# Mutational analysis of a nanobody against O13800

The nanobody covers a surface of the target, UniProt entry O13800, where a β-strand lies beside a helix. The strand offers exposed backbone and hydrophobic side chains, while the helix presents acidic ones.

Target sequence: MNQVTQFSGNSANLMLYWILKSYYSRFDRIMWIDTLGTFNPAALPLPCLEKTMLVRSFDAQGLKDAVDELESNLKSSEDQAYALCIDSFSNPIGLLMAQGNISFAHAFMMTLGRKCRILTRKFRLAVYLSTSLVYIKQLHLSKPALGNSWPFCLDHSYILEDQQHNKCLVHCNQSRKDLLGCSQLFLLLKGSFTHEYLTIDFYNGTPVSVSSKLHVSPSLYHSSTLNSPS

Starting nanobody sequence: DVQLVESGGGLVQPGGSLRLSCAASGRTFSSYAVGWFRQAPGKEREFIGAISGSGGSTYYAVSEKGRFTISRDNSKNTLYLQMNSLRPEDTAVYYCAAKEYFRAVSYSDYDYWGQGTLVTVSS

Here is the predicted structure of the unmutated complex.
């Protein structure tokens, strides 16, 4: 709680459902910003849905407006705990960049990311973001989208690498120094931690189990399984 | 000021669909955030959802599990509520409401209200 956490990859939105399914009782209110139109209410328990505000915003301005709405709500209810889930953060930013003014899109993104982080420090707010991966052909690797400056807006970043049989490896990409690598994700998901990787088993798009493994480490940034088109 | 008039209510069978309209007159509709509320007999008024002045963001109380969809057409100064998979517990008077100032479009205080339209879901 009180941190900005990113999950990157094709299954990243399923982590957002897992987090809410596991922890919705810790929050008084939840805002879910759906930038893809893919929100699935069947993935969450009814008590979680009853405290959830769904926002559908398909461009960068709509995303900003939703965060401004959250800020207004936080100011009027400072003793309440909030979760903000954004699925996906990268899509509307990517669309803005595609309009040709890259400097403006980058400044917009950084301003919004900084605002999210400031809000987590000022209020009882946890922020969970999903982003896409981009494939770097020269290195045969996949990295989180949004470039080199974006991680300065994050406290934690995790990469989800899809596996066969509805499983997913979760790699720590970035964590705050005082939490020593991957331990924050493991605390979030299981109430304990390891310093390796999590394997998440999915059934019908819903996480059903989480296990940690030592020395389970396919190449973190090598992937031929990234889905087009997004 | 803005004046709001709801229409499209009526009797519908369980499982059916209904589309409500809210016609706005007065000041420029696009400068208002607008939303839908309902009040069942003996219950407090309940927020359903809202849409920003530009129409770029829609907000929903998710307990309806996606059965309701809000939209607006600023060229017609009209707000819509599409209701699907209706149940007897959806029986209520449905109100549209508007806020003059765009800042918080969720369940915050609304300044202007329509008179309401009755929806009855009964076999």
């Amino acid at each position: 709680m009180n941190q900005v956490t990113q999950f990157s990859g094709n299954s990243a939105n399923l982590m957002l459902y897992w987090i809410l399914k596991s922890y919705y009782s810790r929050f008084d209110r939840i805002m879910w910003i759906d930038t893809l139109g893919t929100f699935n209410p069947a993935a969450l328990p009814l008590p979680c849905l009853e405290k959830t505000m769904l926002v559908r915003s398909f461009d960068a301005q709509g995303l900003k407006d939703a965060v401004d709405e959250l800020e207004s709500n936080l100011k009027s209810s400072e003793d309440q705990a909030y979760a903000l889930c954004i699925d996906s953060f990268s899509n509307p930013i990517g669309l803005l960049m595609a309009q040709g003014n890259i400097s403006f899109a980058h400044a917009f993104m950084m301003t919004l990311g900084r605002k999210c982080r400031i809000l987590t420090r000022k209020f009882r707010l946890a922020v969970y973001l999903s982003t896409s991966l981009v494939y770097i052909k020269q290195l045969h690797l996949s990295k989180p989208a949004l470039g080199n400056s974006w991680p300065f807006c994050l406290d934690h970043s995790y990469i989800l690498e899809d596996q066969q049989h509805n499983k997913c490896l979760v790699h720590c990409n970035q964590s705050r120094k005082d939490l020593l690598g991957c331990s924050q994700l493991f605390l979030l998901l299981k109430g304990s931690f390891t310093h390796e990787y999590l394997t998440i088993d999915f059934y019908n798009g819903t996480p059903v189990s989480v296990s940690s493994k030592l020395h389970v480490s396919p190449s973190l940034y090598h992937s031929s399984t990234l889905n087009s088109p997004s | 000021d803005v004046q709001l008039v709801e229409s499209g209510g009526g009797l519908v069978q369980p499982g059916g669909s209904l589309r409500l309209s809210c016609a706005a007159s007065g000041r420029t509709f696009s400068s208002y955030a607008v939303g839908w509320f309902r009040q069942a007999p003996g219950k407090e008024r309940e927020f359903i959802g809202a849409i920003s002045g530009s129409g770029g963001s829609t907000y929903y109380a998710v307990s309806e599990k996606g059965r309701f969809t809000i939209s607006r057409d600023n060229s017609k100064n009209t707000l819509y509520l599409q209701m699907n998979s209706l149940r007897p517990e959806d029986t209520a008077v449905y109100y549209c409401a508007a806020k003059e100032y765009f800042r918080a479009v969720s369940y915050s205080d609304y300044d202007y209200w329509g008179q309401g339209t009755l929806v009855t879901v009964s076999s």

All structures and effects on binding are computed from a model's assessment of the interface, not measured. Numbering is sequential along each chain and follows no antibody scheme. Each mutant is compared with the parent sequence, the best design up to that point.

Initially, binder Thr58 in CDR2 and framework Tyr60 pair their backbones with target strand residues Arg56 and Leu54. Binder Tyr59 lies across target Met53, Val55 and the helix residue Glu69, which also accepts hydrogen bonds from the CDR3 backbone.

## CDR3 and the surface around target Met53

The CDR3 mutations R103T and Y107W are predicted to be tolerated, with no clear gain, and the parent sequence stays. Binder Trp107 keeps the tyrosine's contact with target Met53 and also reaches target Arg29, while position 103 remains marginal to the interface. The larger ring appears to add little.

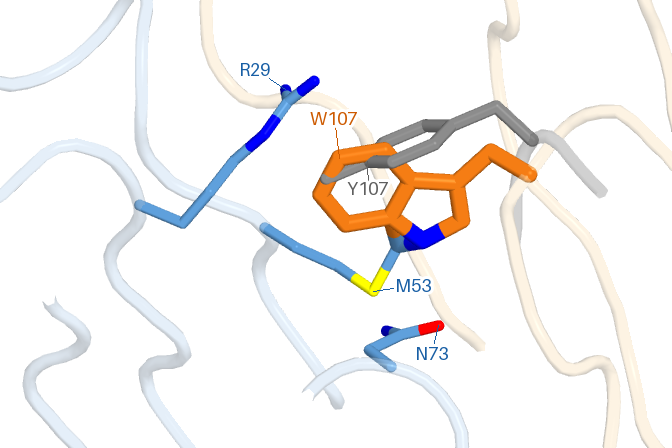
Y107W beside target Arg29, Met53 and Asn73, with the old side chain gray, the new one orange and target residues blue. In every panel, a dashed line is a polar contact in that particular model; only those that persist from model to model count as bonds in the text.

Combining R103T with S106W is predicted to stabilize the complex, and this mutant becomes the parent sequence. Binder position 106 trades a backbone hydrogen bond to target Glu69 for packing against target Arg29, Ile30, Met31, Met53, Asn73 and Tyr82. Binder Thr103 rests on target Ser72. Since the previous mutant also has R103T, the likely difference is the indole covering this partly hydrophobic patch.

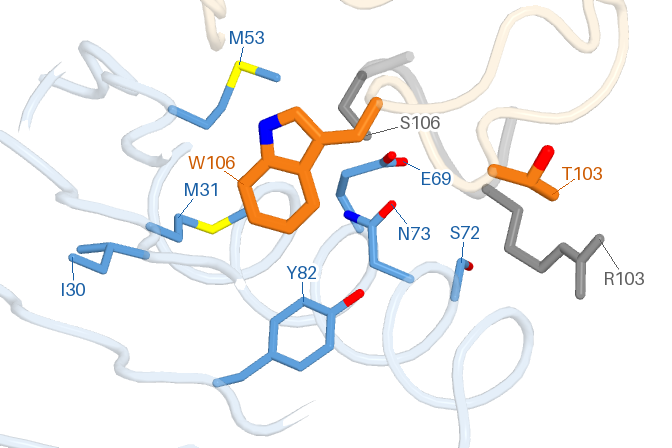
S106W and R103T near target Ile30, Met31, Met53, Ser72 and Tyr82, with the old binder superimposed on the new pose.

W106F alone is predicted to be severely damaging. The tryptophan's broad contact gives way to a complex that cannot be modelled reliably. Phenylalanine may fit the patch poorly, being smaller and lacking the indole NH, but no contacts are available to confirm this.

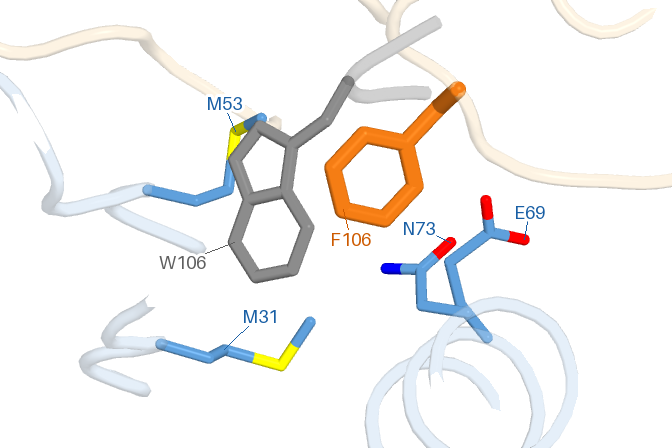
W106F near target Met31, Met53, Glu69 and Asn73, with the old binder superimposed on the new pose.

Predicted affinity falls when W106S accompanies the framework mutations V62I and K65W. Binder Trp65 lies against target Pro41, which the lysine only grazes, while Ile62 keeps the valine's hydrophobic partners but loses target Thr52. Binder Ser106 has no lasting contact, and the backbones of binder Ala104 and Val105 release target Glu69. The CDR3 losses plausibly outweigh the new framework packing.

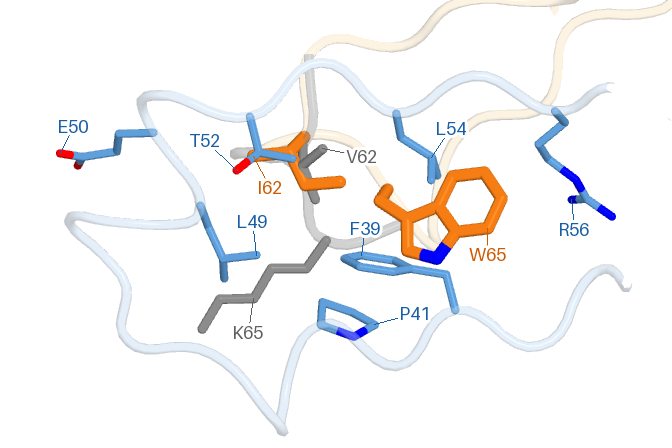
V62I and K65W among target Phe39, Pro41, Leu49, Thr52 and Leu54.

## CDR2, CDR3 and the acidic helix

A mutant joining W106S to the CDR2 mutations S52K and S57T is predicted to bind better, and all three are carried forward. Binder Lys52 forms a salt bridge with target Glu69, whereas the shorter serine has no steady partner. Binder Thr57 gives up the serine's hydrogen bonds to target Ser57 and Gly62, and binder Tyr60 gains packing against target Leu54 and Arg56. The CDR2 pair appears to more than repay the lost tryptophan packing, perhaps through charge complementarity with the helix.

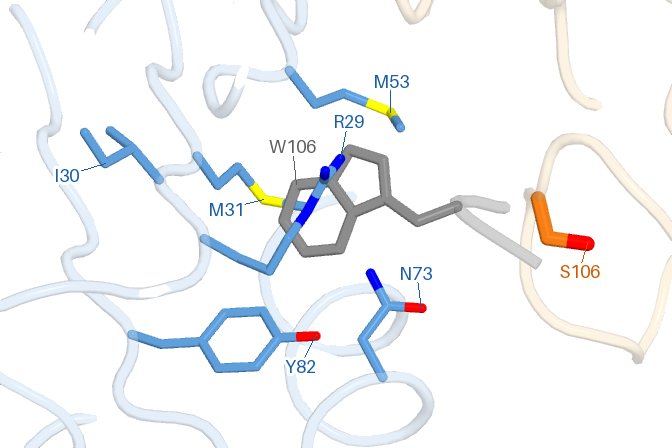
W106S beside target Arg29, Ile30, Met31, Met53, Asn73 and Tyr82.

Together, T57E and Y59W in CDR2 are predicted to destabilize the complex greatly. In the parent sequence, Thr57 skims the target strand and Tyr59 spans strand and helix, but the mutant has no dependable placement. Glutamate may be repelled by target Asp65, or tryptophan may be too bulky here; the effects cannot be separated.

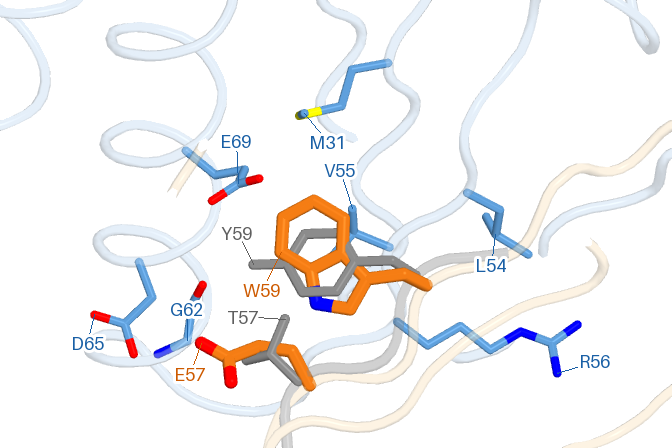
Y59W and T57E near target Val55, Arg56, Gly62, Asp65 and Glu69.

With the reversions K52S and T57S plus framework V62I, predicted affinity falls sharply. The modelled pose is too uncertain to interpret. Serine cannot replace the salt bridge from binder Lys52 to target Glu69, and isoleucine may disturb the valine's fit against target Leu49, Thr52 and Leu54.

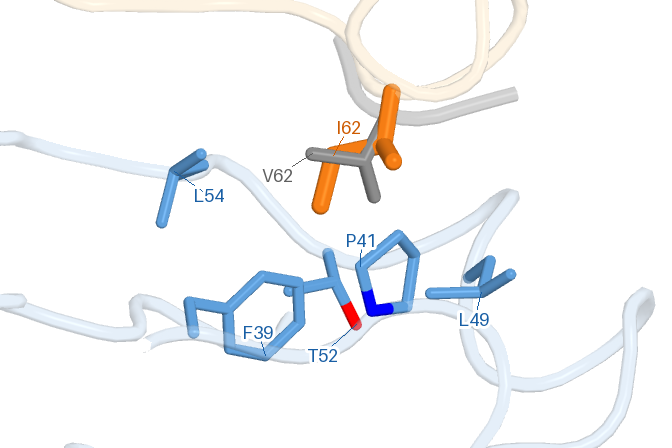
V62I among target Phe39, Pro41, Leu49, Thr52 and Leu54.

G56N in CDR2, with T103R and A104L in CDR3, is predicted to be neutral and is not retained. Binder Asn56 brushes the end of the target strand, Arg103 has no steady contact, and Leu104 packs against target Asp68 and Glu69, where alanine only skims the helix. Binder Thr57 gains a hydrogen bond to target Ser57, but Lys52 switches from target Glu69 to Asp65 and some framework packing is lost. These changes seem to cancel.

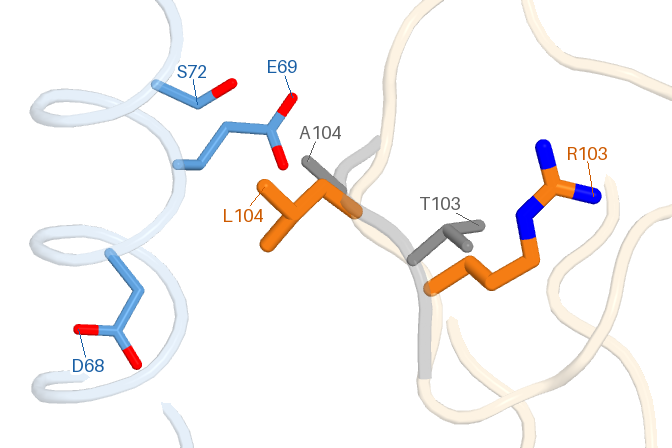
A104L and T103R near target Asp68, Glu69 and Ser72, with the old binder superimposed on the new pose.

The CDR2 mutant carrying K52S, T57S and T58Y is predicted to bind worse. Binder Ser57 recovers its hydrogen bonds, and Tyr58 keeps the backbone pairing while adding contact with target Phe58. However, target Glu69 loses both the salt bridge and its contacts with binder Val105. Both mutants that revert positions 52 and 57 fare poorly, which supports a role for the lysine and threonine as a pair.

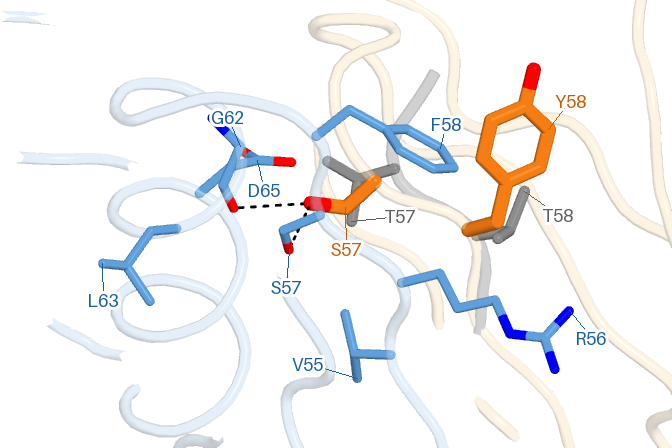
T57S and T58Y beside target Arg56, Ser57, Phe58 and Gly62.

G56N and T103R, without the leucine, are predicted to be slightly advantageous, and both enter the parent sequence. Binder Asn56 lightly touches target Arg56, where glycine has no steady contact. Binder Arg103 loses the threonine's faint contact with target Glu69, and binder Phe47 leaves target Met53. These contacts do not explain the small gain.

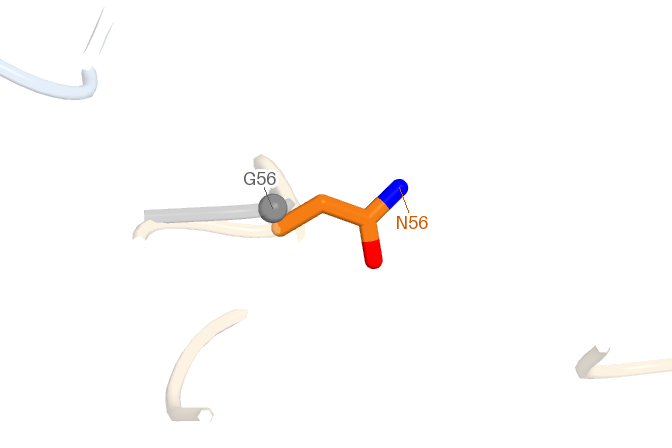
G56N in the binder, with no target residue near enough to be drawn.

## The paired strands and neighboring CDR3 contacts

Predicted affinity is essentially unchanged by T58M and Y59F in CDR2, so the parent sequence stands. Binder Met58 preserves the backbone bond to target Arg56. Binder Phe59 keeps the tyrosine's partners and adds target Ala66, while Thr57 gains a hydrogen bond to target Asp65. The ring at position 59 therefore seems to matter more than its hydroxyl.

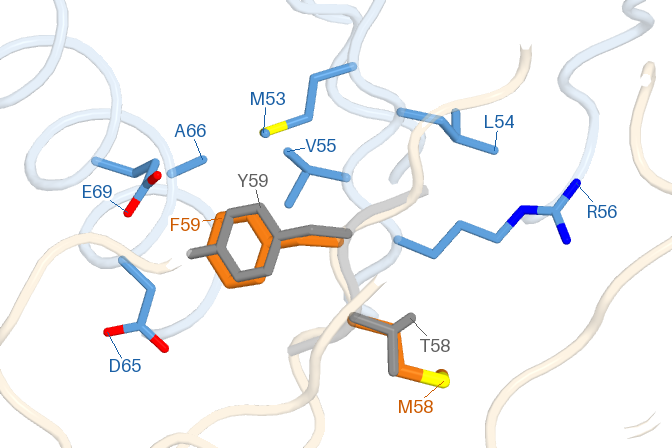
Y59F and T58M near target Met53, Val55, Arg56, Ala66 and Glu69.

Pairing T58E with A104L is predicted to be damaging. Binder Glu58 maintains the strand pairing, and Leu104 engages target Glu69 through packing and a backbone hydrogen bond, but binder Val105 loses those same interactions. New CDR2 hydrogen bonds to target Asp59 and Asp65 apparently do not compensate. The cost may come from the altered CDR3 contacts or from negative charge added near an acidic surface.

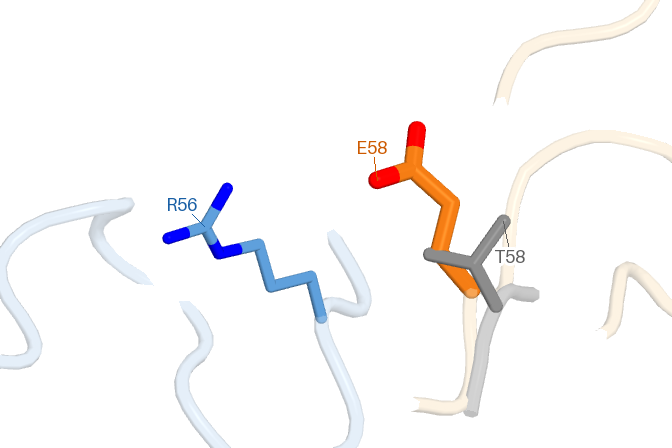
T58E beside target Arg56.

When T58E comes with Y59F and the CDR3 mutation V105M, the mutant is predicted to bind worse. Binder Glu58 adds a salt bridge to target Arg56, Phe59 again reaches target Ala66, and Met105 keeps the valine's contacts. Binder Lys52, however, loses its salt bridge to target Glu69 and lies against target Asp65. The new ion pair may be a poor substitute for the old one.

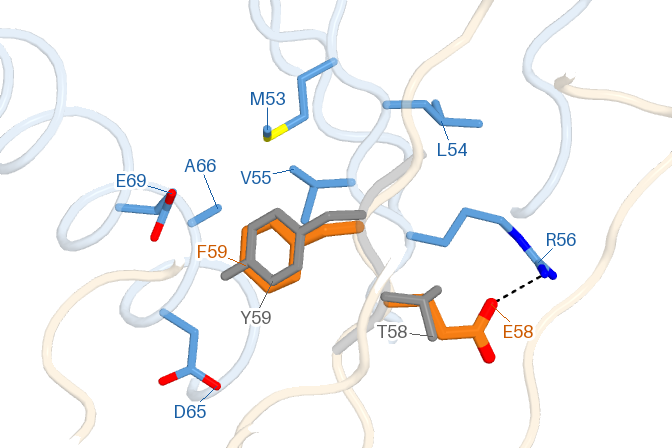
Y59F and T58E near target Met53, Val55, Arg56, Ala66 and Glu69.

The combination of T58E, A104L and V105M is predicted to destabilize the complex. Binder Glu58 again bridges to target Arg56, Leu104 engages target Glu69, and Met105 extends to target Met53. Yet target Glu69 loses its salt bridge with binder Lys52 and its packing with binder Tyr59. Glu58 is common to these three setbacks and is a plausible cause, although it is never tested alone.

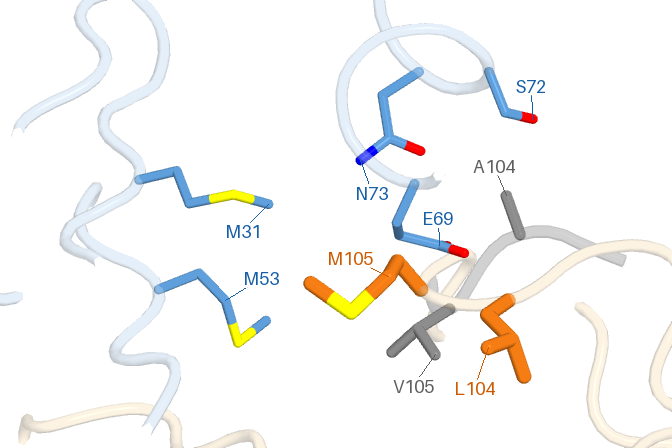
V105M and A104L near target Met31, Met53, Glu69, Ser72 and Asn73.

## The interface as a whole

The best design carries S52K, G56N and S57T, with CDR3 back at its starting sequence. It is predicted to bind far better than the starting nanobody, and its interface is modelled with moderate confidence.

Final nanobody sequence: DVQLVESGGGLVQPGGSLRLSCAASGRTFSSYAVGWFRQAPGKEREFIGAIKGSGNTTYYAVSEKGRFTISRDNSKNTLYLQMNSLRPEDTAVYYCAAKEYFRAVSYSDYDYWGQGTLVTVSS

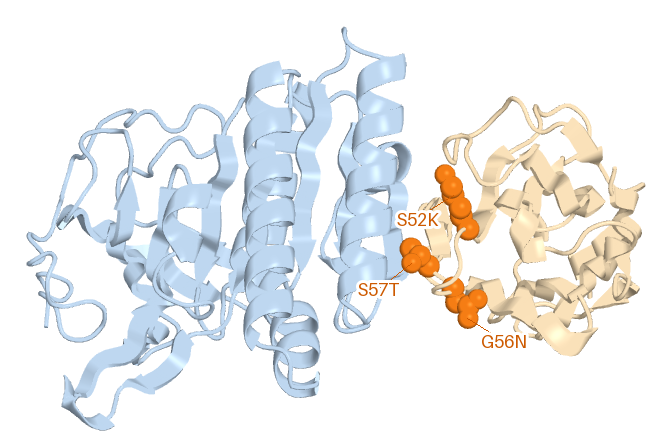
The final complex, with the target pale blue, the binder pale orange and side chains that differ from the start as orange spheres.

The predictions favor a binder that pairs with the target strand and surrounds target Glu69. Binder positions 58 and 60 supply the backbone bonds to target Arg56 and Leu54, with a tyrosine or phenylalanine ring at 59 spanning strand and helix. Lysine at 52, accompanied by threonine at 57, supplies the charge for target Glu69, which binder Val105 also holds through packing and its backbone. Around this core, binder Val62 covers target Leu49 and Leu54, binder Lys65 meets target Pro41, and binder Tyr107 rests on target Met53. Tryptophan at 106 offers another favorable contact, though it is untested alongside Lys52.

The predictions disfavor phenylalanine at binder position 106 and combinations containing Glu58, Ile62, or Glu57 with Trp59. They also argue against adding contacts elsewhere at the expense of those around target Glu69.